Mutations in a minibinder directed at a ferritin/DPS domain-containing protein

Target, a Pseudomonadota protein or one domain of it: MSQQSNIDSLTHVLGQTFGLYVQTHGYHWNVEGPQFRQLHMLFEEQYQNLWEALDEIAERIRCLGAYAPGSLSELVALAGETPAAAQSAEAMVDALIAANSDMADTLREAITTAQDAGDEVSAGMLTDRLEWHEKELWMMKSSRK

Starting binder, 84 residues: SKAEEQAREMIEKAMREMAKLEKDFRALKKKKGGELSEEDRKATQEKMYEIVENYLQDYMAFLEENAGDPEALEAAKAYRKKAS

The site is mostly helical. Binder helix 1 lies against target W29 and W51. Helix 2 runs from target N30 across F18, Y21 and V22 to the loop around G70, while helix 3 faces the acidic target residues D55 and E59.

All structures and mutational effects come from computer prediction, and none is measured. Each step mutates the incumbent, the best design so far, and is compared with it.

Step 1. For M48S+E64Y, the predicted binding verdict is strongly unfavorable. In the incumbent, binder M48 rests against target V22, H25 and W29, and binder E64 forms a salt bridge with target R62. Serine removes most of a nonpolar side chain and tyrosine removes a charge. The variant cannot be placed reliably on the target, and either mutation could be responsible.

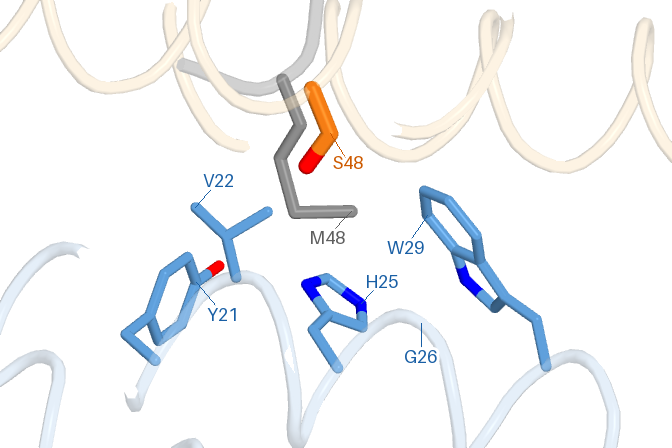
M48S near target V22, H25 and W29, with the old side chain gray, the new one orange and target residues blue. Throughout, dashed lines are the polar contacts of just the one model drawn; some don't hold up in repeat predictions, and the text doesn't count them.

Step 2. The computed effect of L56R on binding is unfavorable. Binder L56 on helix 2 contacts target L54, whereas arginine only grazes target P69. Nearby, binder Q57 loses its hydrogen bond to the target G70 backbone. A long, charged side chain probably suits this largely nonpolar patch poorly.

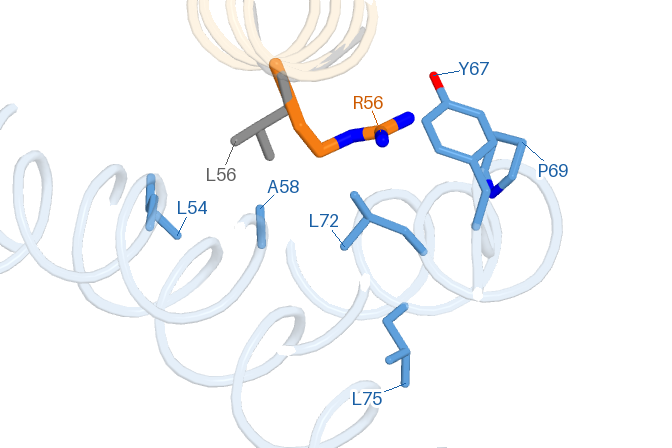
L56R with target L54, A58 and P69.

Step 3. Relative to the incumbent, L56H is predicted to leave complex formation essentially unaffected. Histidine also gives up target L54, making only faint contact with target L14 and A58, and the binder Q57 hydrogen bond again disappears. Those losses thus appear tolerable, which suggests that arginine's length or charge is the problem in step 2.

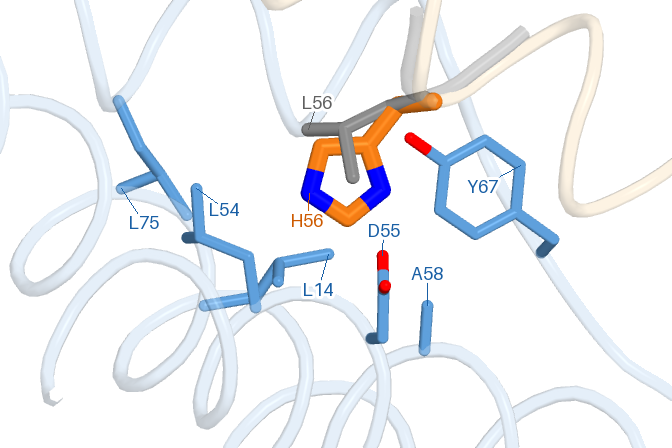
L56H with target L14, L54 and A58.

Step 4. With E22D in place, predicted binding is much weaker than for the incumbent. Binder E22 on helix 1 lies against target W29. The shorter aspartate keeps that contact and adds a hydrogen bond to it, while binder E53 and Q57 lose contacts around target G70, S71 and L75. Aspartate's lower helix propensity may contribute, but the local contacts do not explain so large a drop.

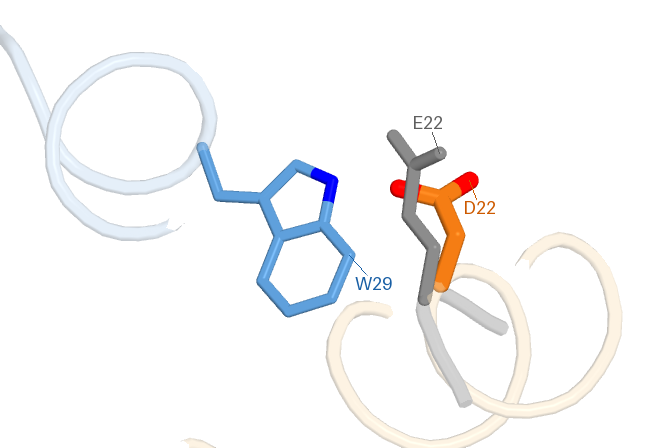
E22D beside target W29.

Step 5. Looking at M18R, the modelled binding verdict is neutral. Binder M18 on helix 1 sits among target Y21, H25 and W29. Arginine instead hydrogen-bonds to Y21 and leans on target W51, which binder M15 now also reaches. The new contacts plausibly offset the old, and the incumbent keeps methionine.

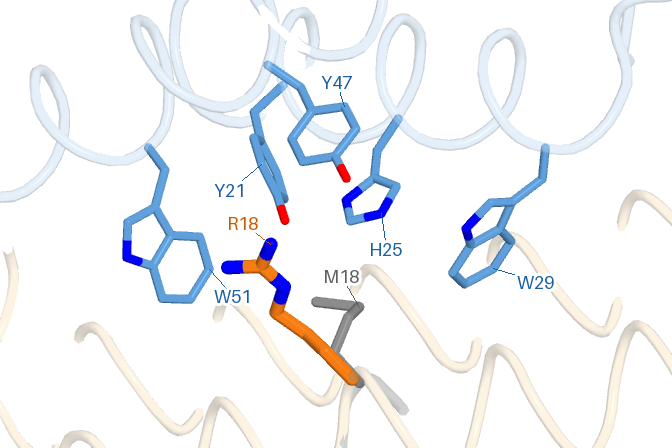
M18R among target Y21, H25, W29 and W51.

Step 6. L73R has no appreciable effect on predicted binding. Binder L73 on helix 3 only brushes target E59, and arginine forms a salt bridge with it. Elsewhere, binder Y49 and E53 lose some packing. The charges are complementary, but an exposed ion pair may gain little over contact with water.

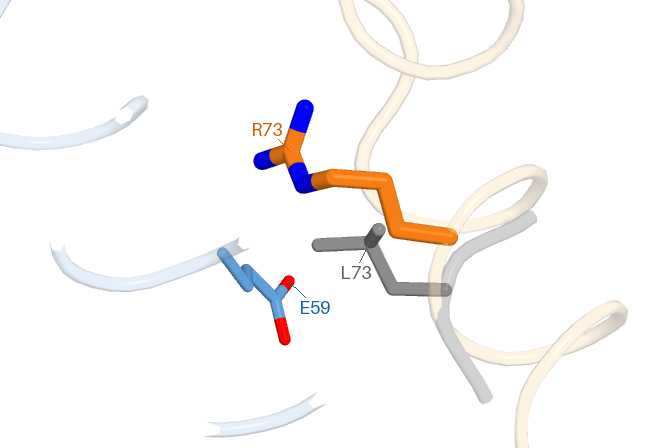
L73R beside target E59.

Step 7. Compared with the incumbent, E22M seems in the model to disfavor complex formation. Methionine lies against target W29 as glutamate does. Along binder helix 2, E53 gains a hydrogen bond to target S73 but loses target S71 and L75. Keeping a similar length and the tryptophan contact is apparently insufficient at binder position 22.

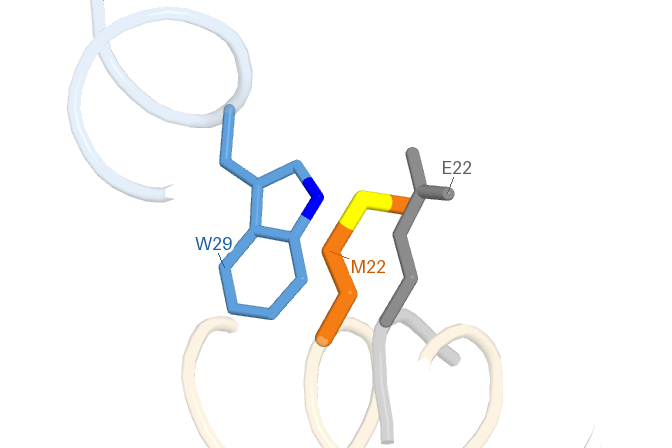
E22M beside target W29.

Step 8. With L21I in place, binding is expected to be weaker than for the incumbent. Both side chains contact target W29, and no other contact changes, so the contacts offer no explanation. Isoleucine branches closer to the backbone and may fit binder helix 1, or the face of the tryptophan, less well.

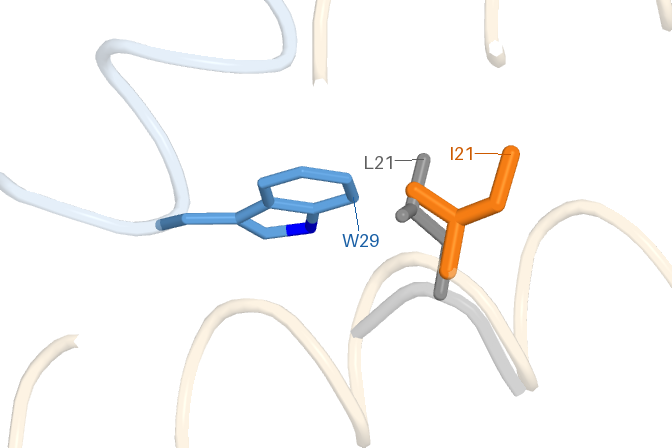
L21I beside target W29.

Step 9. For E22P+E53D, the computed binding verdict is strongly unfavorable, and no dependable arrangement of the complex emerges. Proline is likely to distort binder helix 1 beside target W29. Aspartate shortens binder E53, which in the incumbent touches target S71, L72 and L75 and hydrogen-bonds to the L72 backbone. The two effects cannot be separated.

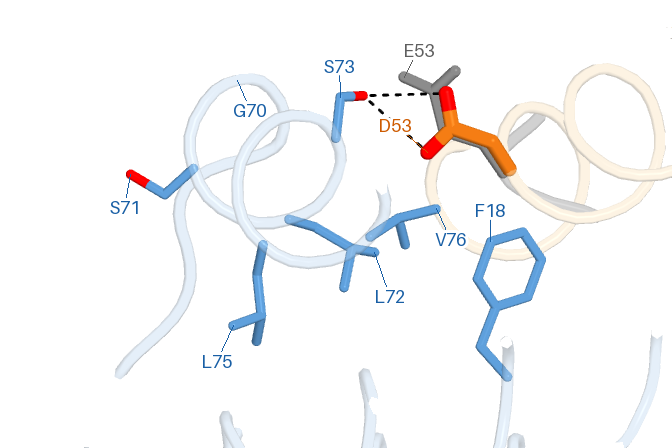
E53D with target S71, L72 and L75.

Step 10. The predicted effect of Y59R on binding is negligible. Binder Y59 on helix 2 rests on target D55. Arginine keeps that contact and forms salt bridges with target D55 and E59, while binder R80 loses target W51. As in step 6, added positive charge at this acidic patch brings no net gain.

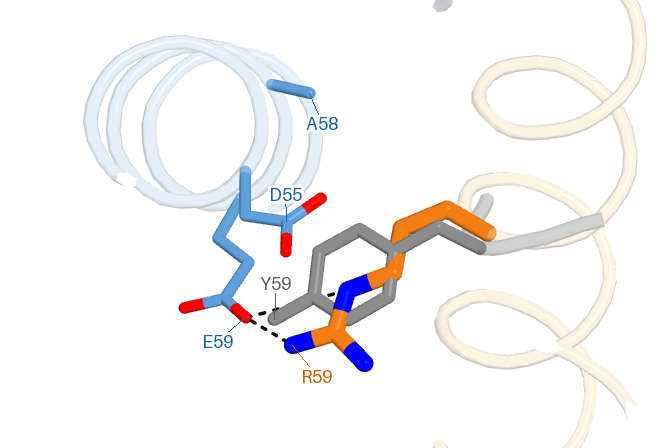
Y59R with target D55 and E59.

Step 11. Relative to the incumbent, E22W+Y59E is predicted to disfavor complex formation strongly. The binding geometry becomes too uncertain to assign contacts. Tryptophan at binder position 22 may crowd target W29, and glutamate at binder position 59 may be repelled by target D55 and E59, but neither mutation is tested alone.

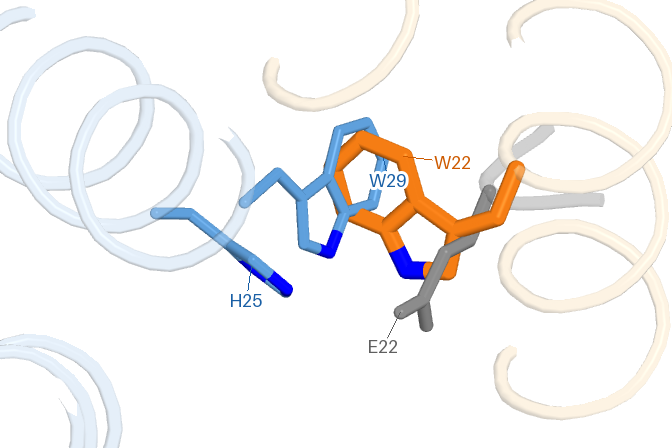
E22W near target H25 and W29, with the variant laid onto the earlier design's pose.

Step 12. With E22S in place, modelled binding is weaker than for the incumbent. Serine still touches target W29, while binder E53 and Q57 shift from target G70, S71 and L75 toward L72 and V76. Aspartate, methionine and serine all retain the W29 contact yet fare worse than glutamate, perhaps because its length and charge matter together. The starting design remains the incumbent.

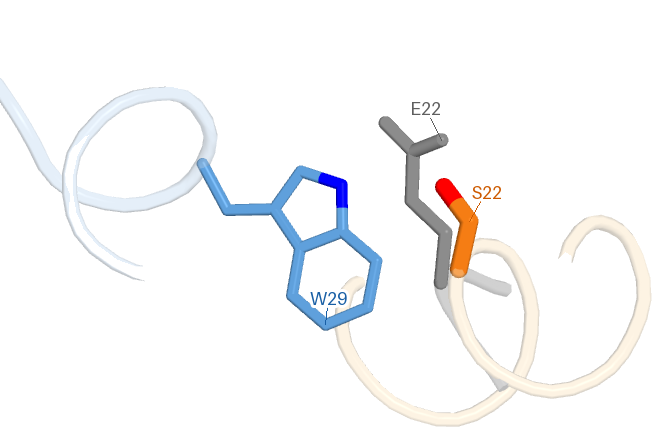
E22S beside target W29.

Step 13. Looking at R41L, the predicted binding verdict is favorable. Binder R41 on helix 2 hydrogen-bonds to target N30, whereas leucine settles against target A85. A compact nonpolar side chain probably suits this loop better. Binder E53 and Q57 lose the same contacts as in steps 4, 7 and 12, so those losses alone are unlikely to explain the earlier declines. R41L is carried forward.

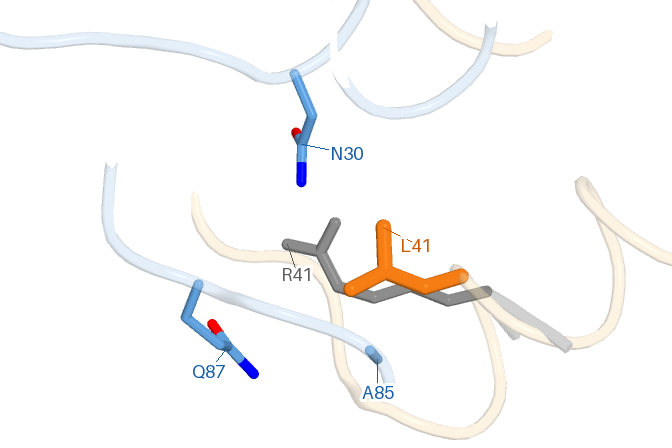
R41L with target N30 and A85.

Step 14. Q45R+R80E has about no net effect on computed binding. Arginine at binder position 45 keeps target V22 and adds target T82. Glutamate at binder position 80 hydrogen-bonds to target W51, but replaces the salt bridge to target D55 with a close approach of like charges. A gain may cancel a loss, or both may be minor. Neither mutation is kept.

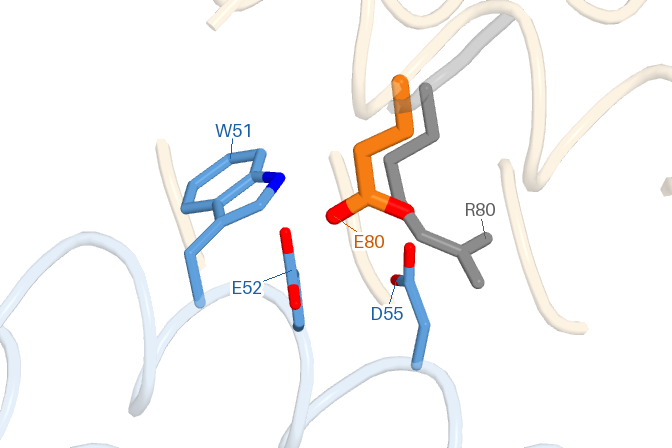
R80E with target W51, E52 and D55.

Step 15. Compared with the incumbent, A14F is predicted to favor complex formation. Binder A14 on helix 1 makes only marginal contact with target W51, while phenylalanine packs against it. Binder I11 and M15 also engage W51, as binder V52 loses it. Better burial of the tryptophan by this nonpolar cluster is the likely benefit. A14F joins R41L in the incumbent.

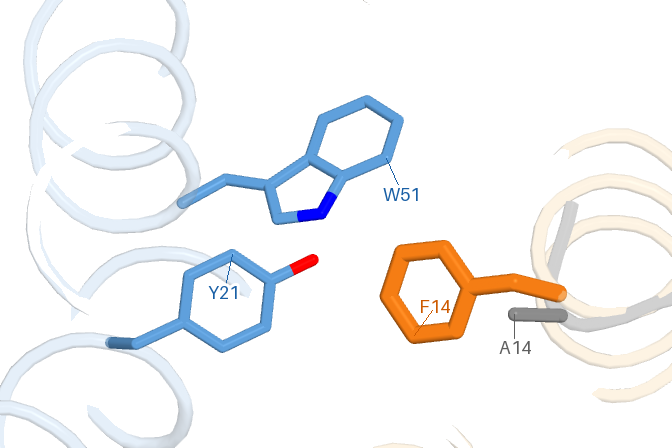
A14F with target Y21 and W51.

Step 16. With E53Y+K77R in place, predicted binding is stronger than for the incumbent. Binder E53 contacts target S71, L72 and L75. Tyrosine keeps these, extends to target G70, and hydrogen-bonds to the G70 and S71 backbone in place of S71 and L72. Binder K77 scarcely reaches target E59, whereas arginine forms a salt bridge with it. An aromatic ring beside leucines and a cation beside a carboxylate are both plausible gains, but neither is isolated. Both mutations are carried forward.

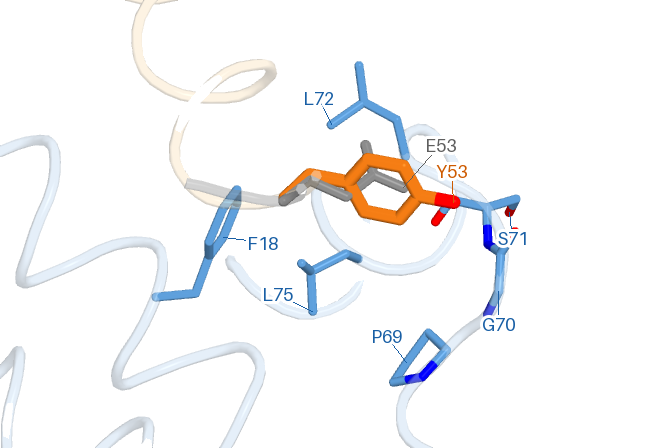
E53Y with target G70, S71, L72 and L75.

Step 17. For Y49Q+E50Q, the modelled binding verdict is neutral. Binder Y49 contacts target F18, V22, V76 and T82 and hydrogen-bonds to T82, while glutamine retains only F18 and V22. At binder position 50, glutamine turns a glancing contact with target L72 into closer packing, which may compensate. The incumbent is unchanged.

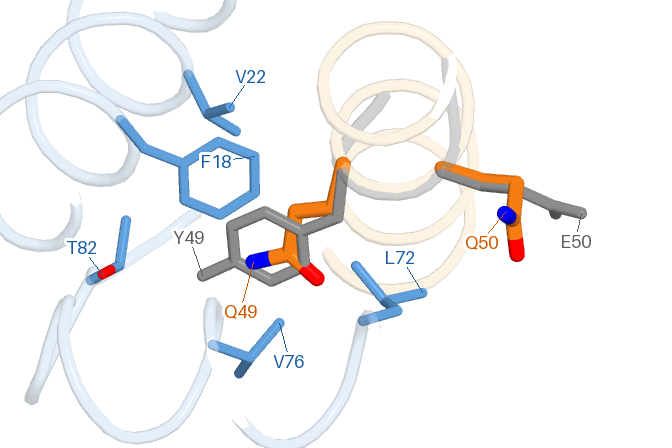
Y49Q+E50Q with target F18, V22, L72, V76 and T82.

The best design is that of step 16, carrying A14F+R41L+E53Y+K77R. Its predicted binding is far better than that of the starting binder, and its interface is modelled with confidence.

Final binder: SKAEEQAREMIEKFMREMAKLEKDFRALKKKKGGELSEEDLKATQEKMYEIVYNYLQDYMAFLEENAGDPEALEAARAYRKKAS

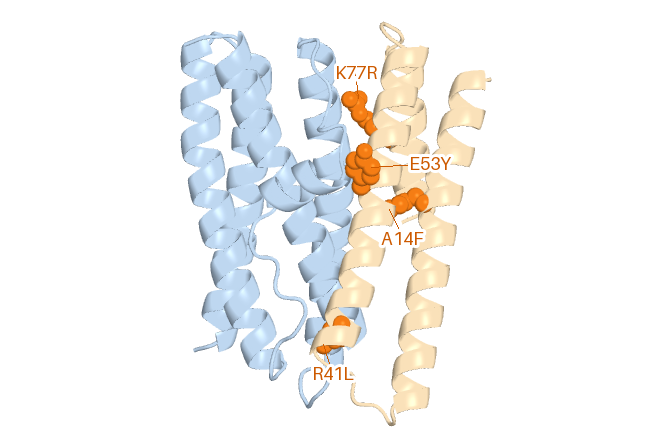
The final complex, with the target pale blue, the binder pale orange and side chains that differ from the start as orange spheres.

The predictions favor a binder that covers the target's two interface tryptophans. Target W51 takes an aromatic residue at binder position 14, supported by I11 and M15. Target W29 is surrounded by binder M18, L21, E22, F25 and M48. Here leucine is preferred to isoleucine at position 21 and glutamate to every replacement tried at 22, while position 18 tolerates arginine.

On binder helix 2, the predictions favor leucine over arginine at position 41, against target A84 and A85. Binder Y49 and V52 cover target F18, although the ring at 49 appears dispensable when E50Q accompanies its loss. Tyrosine at binder position 53 fits target G70, S71, L72 and L75, and binder R77 pairs with target E59, but these two are supported only together. Binder R80 pairs with target D55, and further arginines at 59 or 73 bring no predicted gain.

The predictions argue against arginine at binder position 56, isoleucine at 21 and replacing E22, especially with aspartate. They also strongly disfavor the pairs M48S+E64Y, E22P+E53D and E22W+Y59E. On this surface, a new hydrogen bond or salt bridge does not by itself ensure better predicted binding, and both single mutations that improve it add nonpolar packing.